# Editing a nanobody against a Hamiltosporidium Sm-like protein

The target was a putative U6 snRNA-associated Sm-like protein from Hamiltosporidium.

Target sequence: MYPLTLIRISKGKNIEVELKNNDIYEGQLIECDLLMNMHLSTVVVKSLSKDPYFLEDCFLKGSVIKFVKLKENAMNKQEILEKRSQKNKVK

Starting nanobody, numbered sequentially: QVQLQESGGGLVQPGGSLRLSCAASGFTFSSANMRWYRQAPGEEREFVAFIYRDGSLTNYADSVKGRFTISRDNGKNTLYLQMNSLKPEDTAVYFCVAFRFGYDPSWGQGTQVTVSS

Computed backbone of the complex, before any changes:
Amino acid sequence: MYPLTLIRISKGKNIEVELKNNDIYEGQLIECDLLMNMHLSTVVVKSLSKDPYFLEDCFLKGSVIKFVKLKENAMNKQEILEKRSQKNKVK
Amino acid sequence: QVQLQESGGGLVQPGGSLRLSCAASGFTFSSANMRWYRQAPGEEREFVAFIYRDGSLTNYADSVKGRFTISRDNGKNTLYLQMNSLKPEDTAVYFCVAFRFGYDPSWGQGTQVTVSS
């Protein structure tokens, strides 16, 4: 599982979240709190046993999340550090 | 570099039809979920239609269900919106939007659709 900081700076991006029941939620990350509770929008839910379906909004408790998949090439090291630095400056 | 170019907009009478196209380049089109949004003057952008990357799943705003059909041709890197039974309320700039894994949404420039008698 990625560090929470990397997940939180992915706000606005399309991500994949795999739940402990092995369902995959693909959607735009709107919010992620410090407990890894997530609000995703425009979500496609995929499972091995049934056809994919659409959810306009989805709220996931961090406790049901197994993995968050982020695209490493889309978030280079410098971009990640700049985003973290900007957030820390607010303190 | 991601490029999304909409076309097919224009002036049409109420009850008429238009087919919008969106040509995509600079990314793997078949790996992106695609949407149409629209924006009328003085309004916020409004969701119109969604299609999953392989074309197997679609969803529509209630205001366009039964009148609009979203489709895609992954072999031609093109997204479509067939708009039938057009109403003056459908007047807007229509945008093609790509949702790629790990990126912010990518927006086209938009195409004007005007429905007026």

All structures and binding effects described here were computed, and none was tested experimentally.

## Y103G

Relative to the starting design, Y103G made the predicted interaction neither stronger nor weaker. In CDR3, Y103 had rested against the target's K71 and shared a backbone-to-backbone hydrogen bond with its N14. Glycine only grazed K13 and N14, so the ring appeared dispensable. The starting sequence remained the working design.

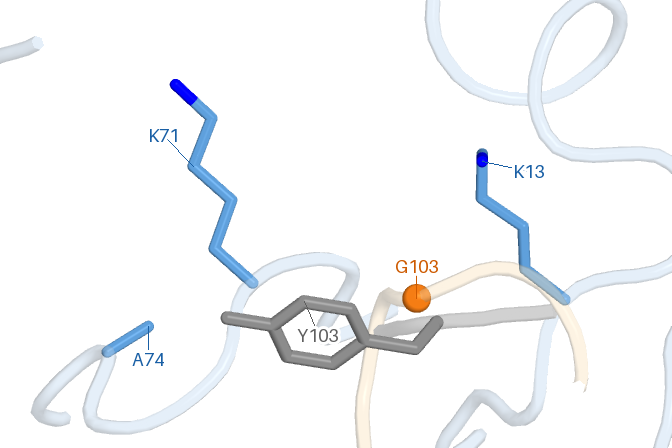
Y103G with the target's K13, K71 and A74, showing the old side chain in gray, the new in orange and target residues in blue. Each close-up shows one of several predicted models, with close polar atoms joined by dashes; some don't hold up in repeat predictions, and the text doesn't count them.

## N33A

Applied to this binder, N33A was predicted to be roughly neutral. Alanine removed a hydrogen bond from CDR1 to the target's E26. Elsewhere, the binder's Y52 settled against E26, perhaps compensating, while its F101 lost contact with the target's E16. N33 was kept.

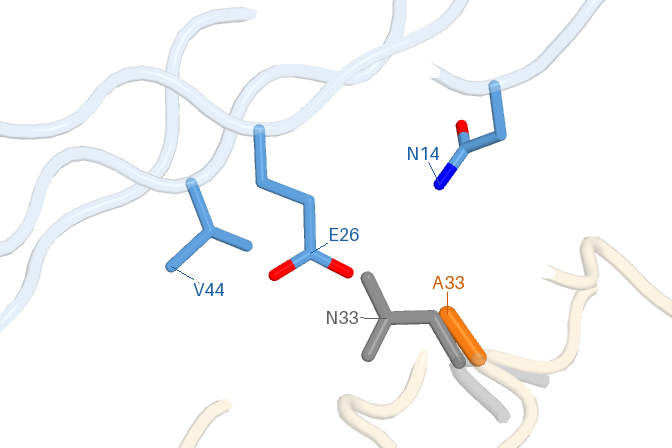
N33A with the target's N14, E26 and V44.

## F99N

Next came F99N, which helped predicted binding. This CDR3 position was only loosely engaged: phenylalanine brushed the target's N14 and Q28, and asparagine its N14 and T42. The binder's P105, however, gained contact with Q28. A smaller, polar residue may have suited these polar surroundings and let the loop settle closer. F99N entered the working design.

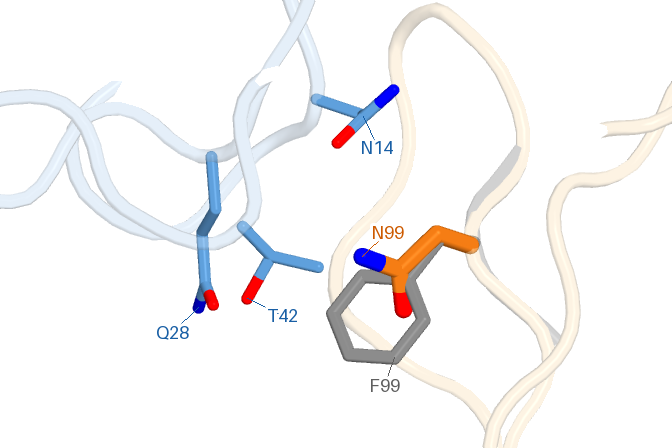
F99N with the target's N14, Q28 and T42.

## Y103R

Owing to Y103R, the modeled complex weakened. The backbone hydrogen bond with the target's N14 survived, but the ring's packing against K71 gave way to a positive charge near that lysine. Since glycine had been tolerated here, repulsion was a likelier cause than loss of the ring. The edit was dropped.

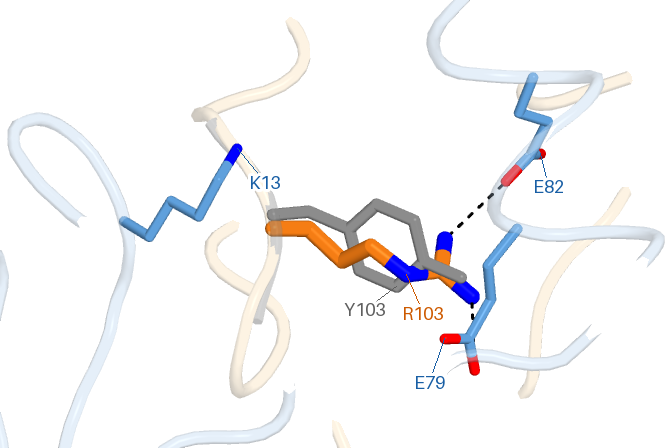
Y103R with the target's K13, E79 and E82, with the old binder laid onto the new pose.

## L57Q

For this binder, L57Q severely hindered predicted binding. In CDR2, L57 had nestled against the target's V44, P52, Y53 and F54, a largely hydrophobic patch. Glutamine touched only P52 and hydrogen-bonded to its backbone. That bond was probably a poor exchange for burying nonpolar surface, and leucine stayed.

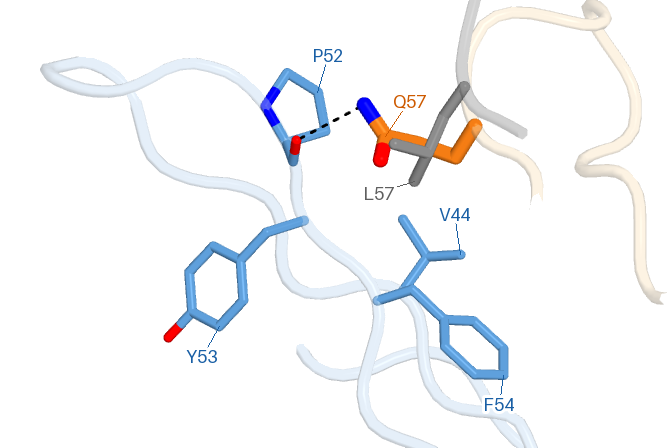
L57Q with the target's V44, P52, Y53 and F54.

## L57Y

One would expect the L57Y mutant to bind more weakly than the working design. Tyrosine preserved contact with the target's P52, Y53 and F54 and hydrogen-bonded to the F54 backbone, while the binder's Y103 gained a backbone hydrogen bond to N14. Like glutamine, though, tyrosine lost the target's V44. Keeping more of the patch may explain its milder penalty, but leucine seemed the better fit and was retained.

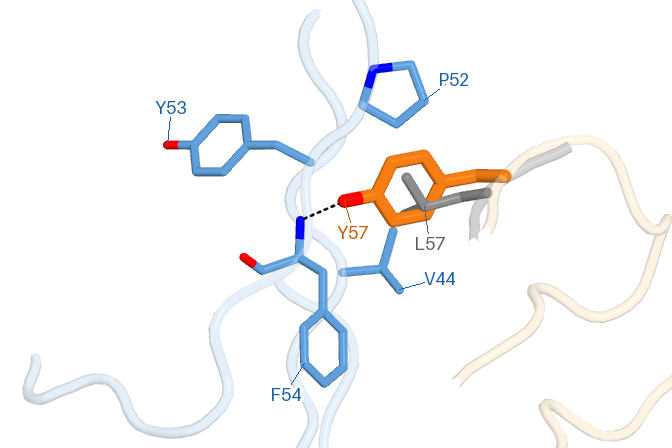
L57Y with the target's V44, P52, Y53 and F54.

## D104R

Relative to the working design, D104R made the predicted interaction stronger. This CDR3 edit traded a salt bridge with the target's K13 for a like charge beside it, which would ordinarily be unfavorable. However, arginine lay along the target's G12 and K13 and hydrogen-bonded to the K11 backbone, and the binder's Y103 gained a backbone hydrogen bond to N14. A better-seated loop may have outweighed the salt bridge. D104R joined F99N in the working design.

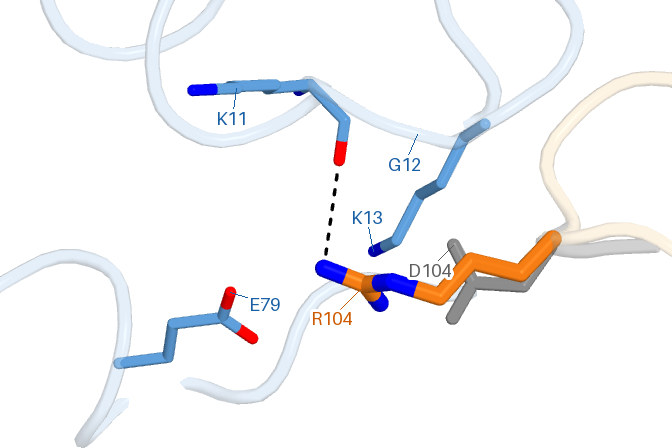
D104R with the target's K11, G12, K13 and E79.

## R100I

Applied to this binder, R100I was predicted to be about neutral. Both residues merely skimmed the target's N14, so this CDR3 side chain probably contributed little. The neighboring N99 gained a hydrogen bond to N14 without evident benefit, and R100 was kept.

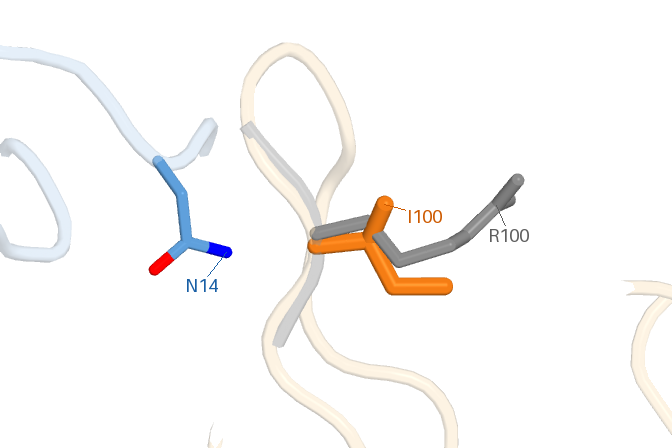
R100I with the target's N14.

## Y52F

As for Y52F, it left predicted binding essentially unchanged. Removing the hydroxyl from this CDR2 residue cost a hydrogen bond to the target's E26, but the ring still leaned on V44. The binder's framework residue F47 also picked up contact with the target's F54. The hydroxyl appeared optional, though the working design kept it.

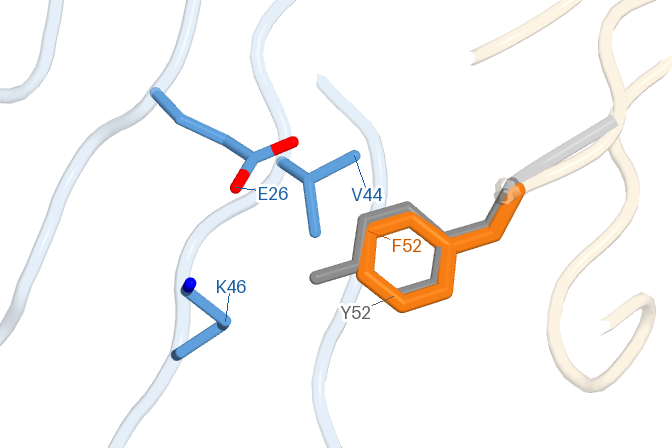
Y52F with the target's E26, V44 and K46.

## F101I

Owing to F101I, the complex was predicted to weaken. In CDR3, F101 had fitted against the target's I15, K69, L70 and K71. Isoleucine kept only K71 of these and met E16, E26 and E72 instead. The binder's Y103 also lost its K71 contact and a backbone hydrogen bond to N14. A short, branched side chain apparently could not fill the ring's site, and the edit was discarded.

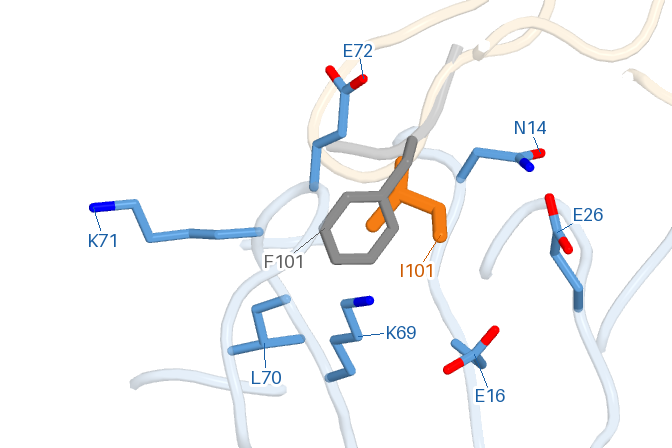
F101I with the target's N14, E16, E26, K69, L70, K71 and E72.

## Y103F

For this binder, Y103F was effectively neutral in the predictions. Phenylalanine preserved the backbone hydrogen bonding with the target's N14 and the packing against K71, and the binder's N99 gained a hydrogen bond to N14. Together with the glycine and arginine mutants, this suggested a permissive position that disfavored positive charge. Y103 stayed.

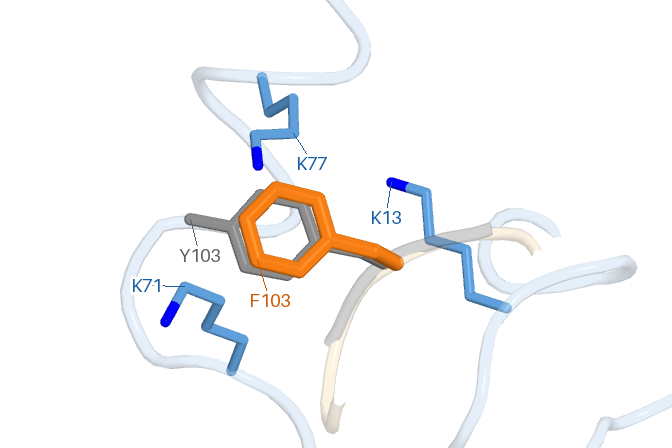
Y103F with the target's K13, K71 and K77.

## R104S

One would expect the R104S mutant to bind about as tightly as the working design. Serine gave up arginine's packing and its bond to the target's K11 backbone, but hydrogen-bonded to the G12 backbone and removed the like charge beside K13. The binder's N99 again bonded to N14. The earlier gain therefore seemed not to require arginine, and may have come from replacing aspartate with a residue that could bond to the target's backbone. R104 was retained.

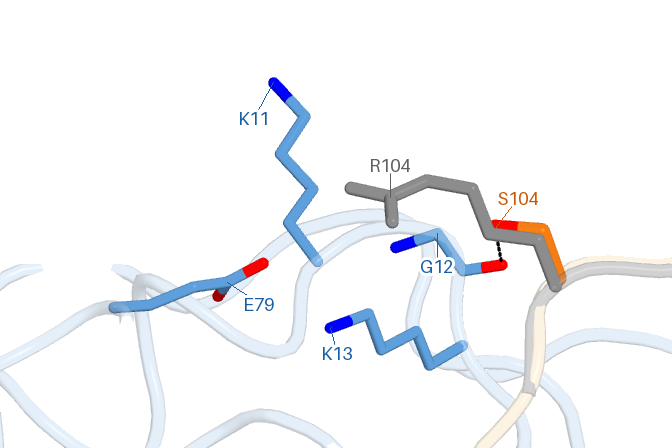
R104S with the target's K11, G12, K13 and E79.

## F50K

Relative to the working design, F50K made the predicted interaction much weaker. In CDR2, F50 had covered the target's T42, V44 and F54. Lysine kept F54 and formed a salt bridge with E56, but left T42 and V44. The binder's L57 also slipped off V44, while touching P52. The ion pair probably could not repay the disrupted hydrophobic packing, and F50 stayed.

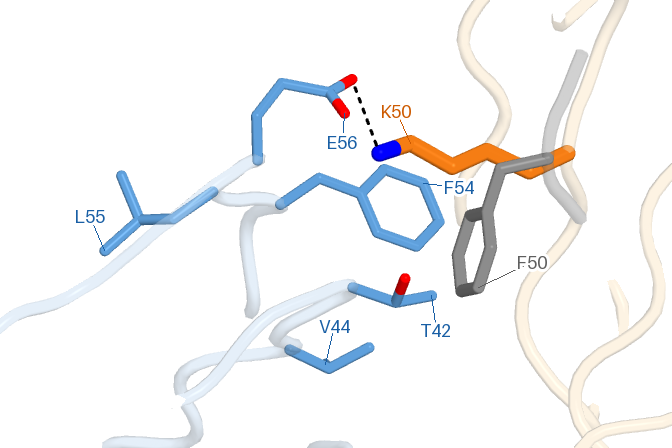
F50K with the target's T42, V44, F54, L55 and E56.

## F101Y

Applied to this binder, F101Y was predicted to be detrimental. Tyrosine still lay against the target's I15, K69 and K71, added E16, and hydrogen-bonded to the backbone of K69 and L70, although it no longer packed against L70. These contacts did not clearly explain the decline; the hydroxyl may have been costly to bury or displaced the ring. The edit was not kept.

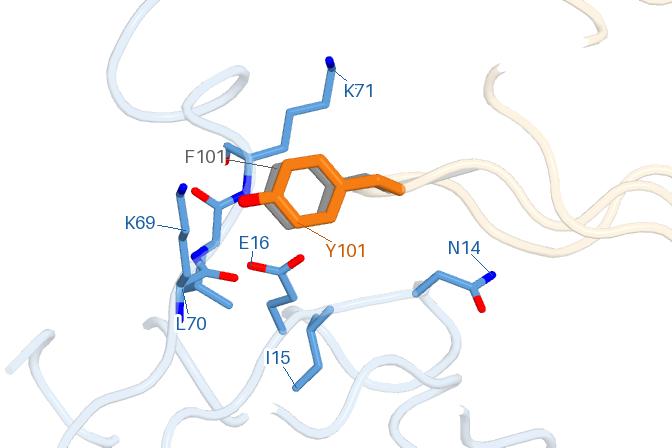
F101Y with the target's N14, I15, E16, K69, L70 and K71.

## F101S

Then came F101S, which badly hurt predicted binding. Serine abandoned the ring's packing and only grazed the target's N14 and K71. The binder's Y103 lost contact with K71, and its R104 with K13. All the substitutions at 101 had fared worse, the smallest most of all, suggesting that phenylalanine both filled its site and steadied CDR3. It remained in place.

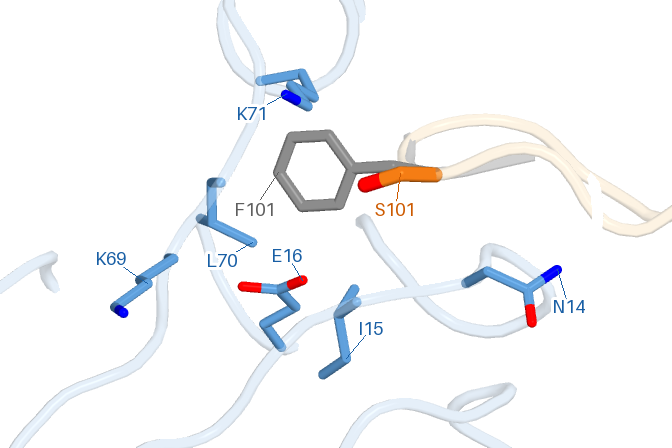
F101S with the target's N14, I15, E16, K69, L70 and K71.

## R35L

Owing to R35L, the modeled complex strengthened. In CDR1, R35 had both touched and hydrogen-bonded to the target's T42, whereas leucine kept only the packing. The binder's F47 gained contact with the target's F54 and E56, its L57 exchanged F54 for P52, and its F50 left T42. In CDR3, R104 no longer held its charge close to the target's K13. A compact, nonpolar residue may have let the surfaces fit better. R35L joined the working design.

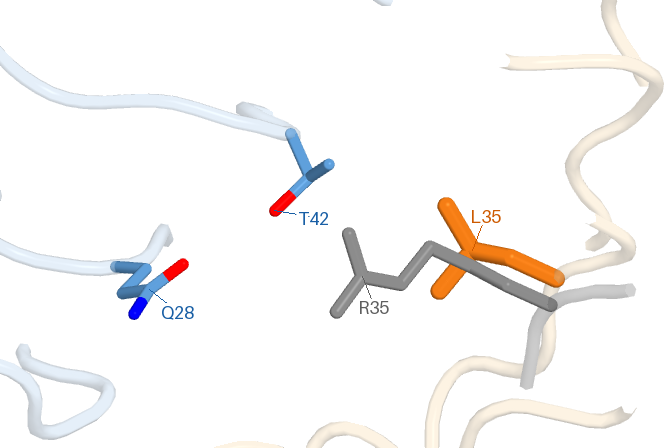
R35L with the target's Q28 and T42.

## L35Y

For this binder, L35Y greatly hindered predicted binding. Leucine had simply rested against the target's T42. Tyrosine did too, while also hydrogen-bonding to T42, including its backbone, and reaching F54. The added contacts did not explain the loss. Both arginine and tyrosine fared worse than leucine, so the site may have disfavored large side chains with polar tips. L35 was kept.

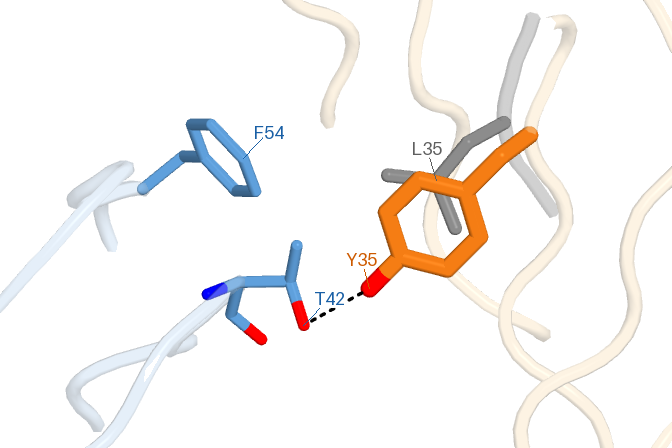
L35Y with the target's T42 and F54.

## The resulting design

The best design was R35L+F99N+D104R. It was predicted to bind far better than the starting nanobody, with a confidently modeled interface.

Final sequence: QVQLQESGGGLVQPGGSLRLSCAASGFTFSSANMLWYRQAPGEEREFVAFIYRDGSLTNYADSVKGRFTISRDNGKNTLYLQMNSLKPEDTAVYFCVANRFGYRPSWGQGTQVTVSS

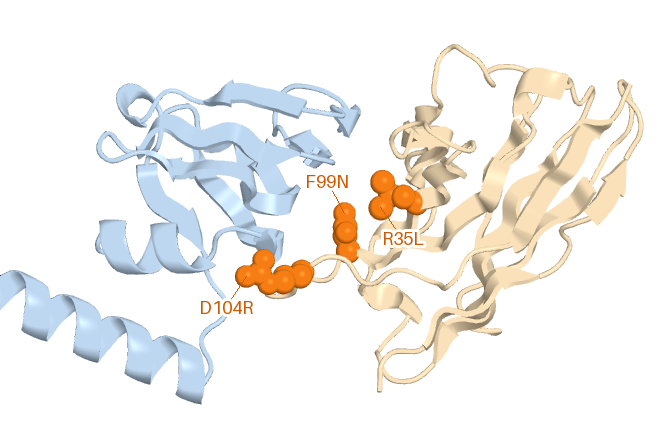
The whole final complex, with the target in pale blue, the binder in pale orange and the side chains that differ from the start as orange spheres.

## What this target wants from a binder

The predictions favored hydrophobic packing in two areas. The binder's F50 and L57 covered the target's patch of V44, P52, Y53 and F54, supported by F47 and an aromatic residue at 52. The binder's F101 lay against the target's I15, K69, L70 and K71, where phenylalanine outperformed every replacement tried.

Around these anchors, the models favored leucine at binder position 35, beside the target's T42, and asparagine over phenylalanine at 99, which ended up hydrogen-bonded to T42. At 104, arginine or serine bonding to the target's K11–G12 backbone was preferred to aspartate. The backbone pairing of the binder's G102 and Y103 with the target's N14, and the salt bridge from its R53 to E26, were present in both the starting and final designs, although G102 and R53 were never edited. Binder positions 33, 100 and 103 offered some freedom.

The predictions argued against lysine at 50, glutamine or tyrosine at 57, tyrosine at 35, arginine at 103 and replacing F101. New hydrogen bonds or salt bridges did not rescue edits that gave up close nonpolar packing.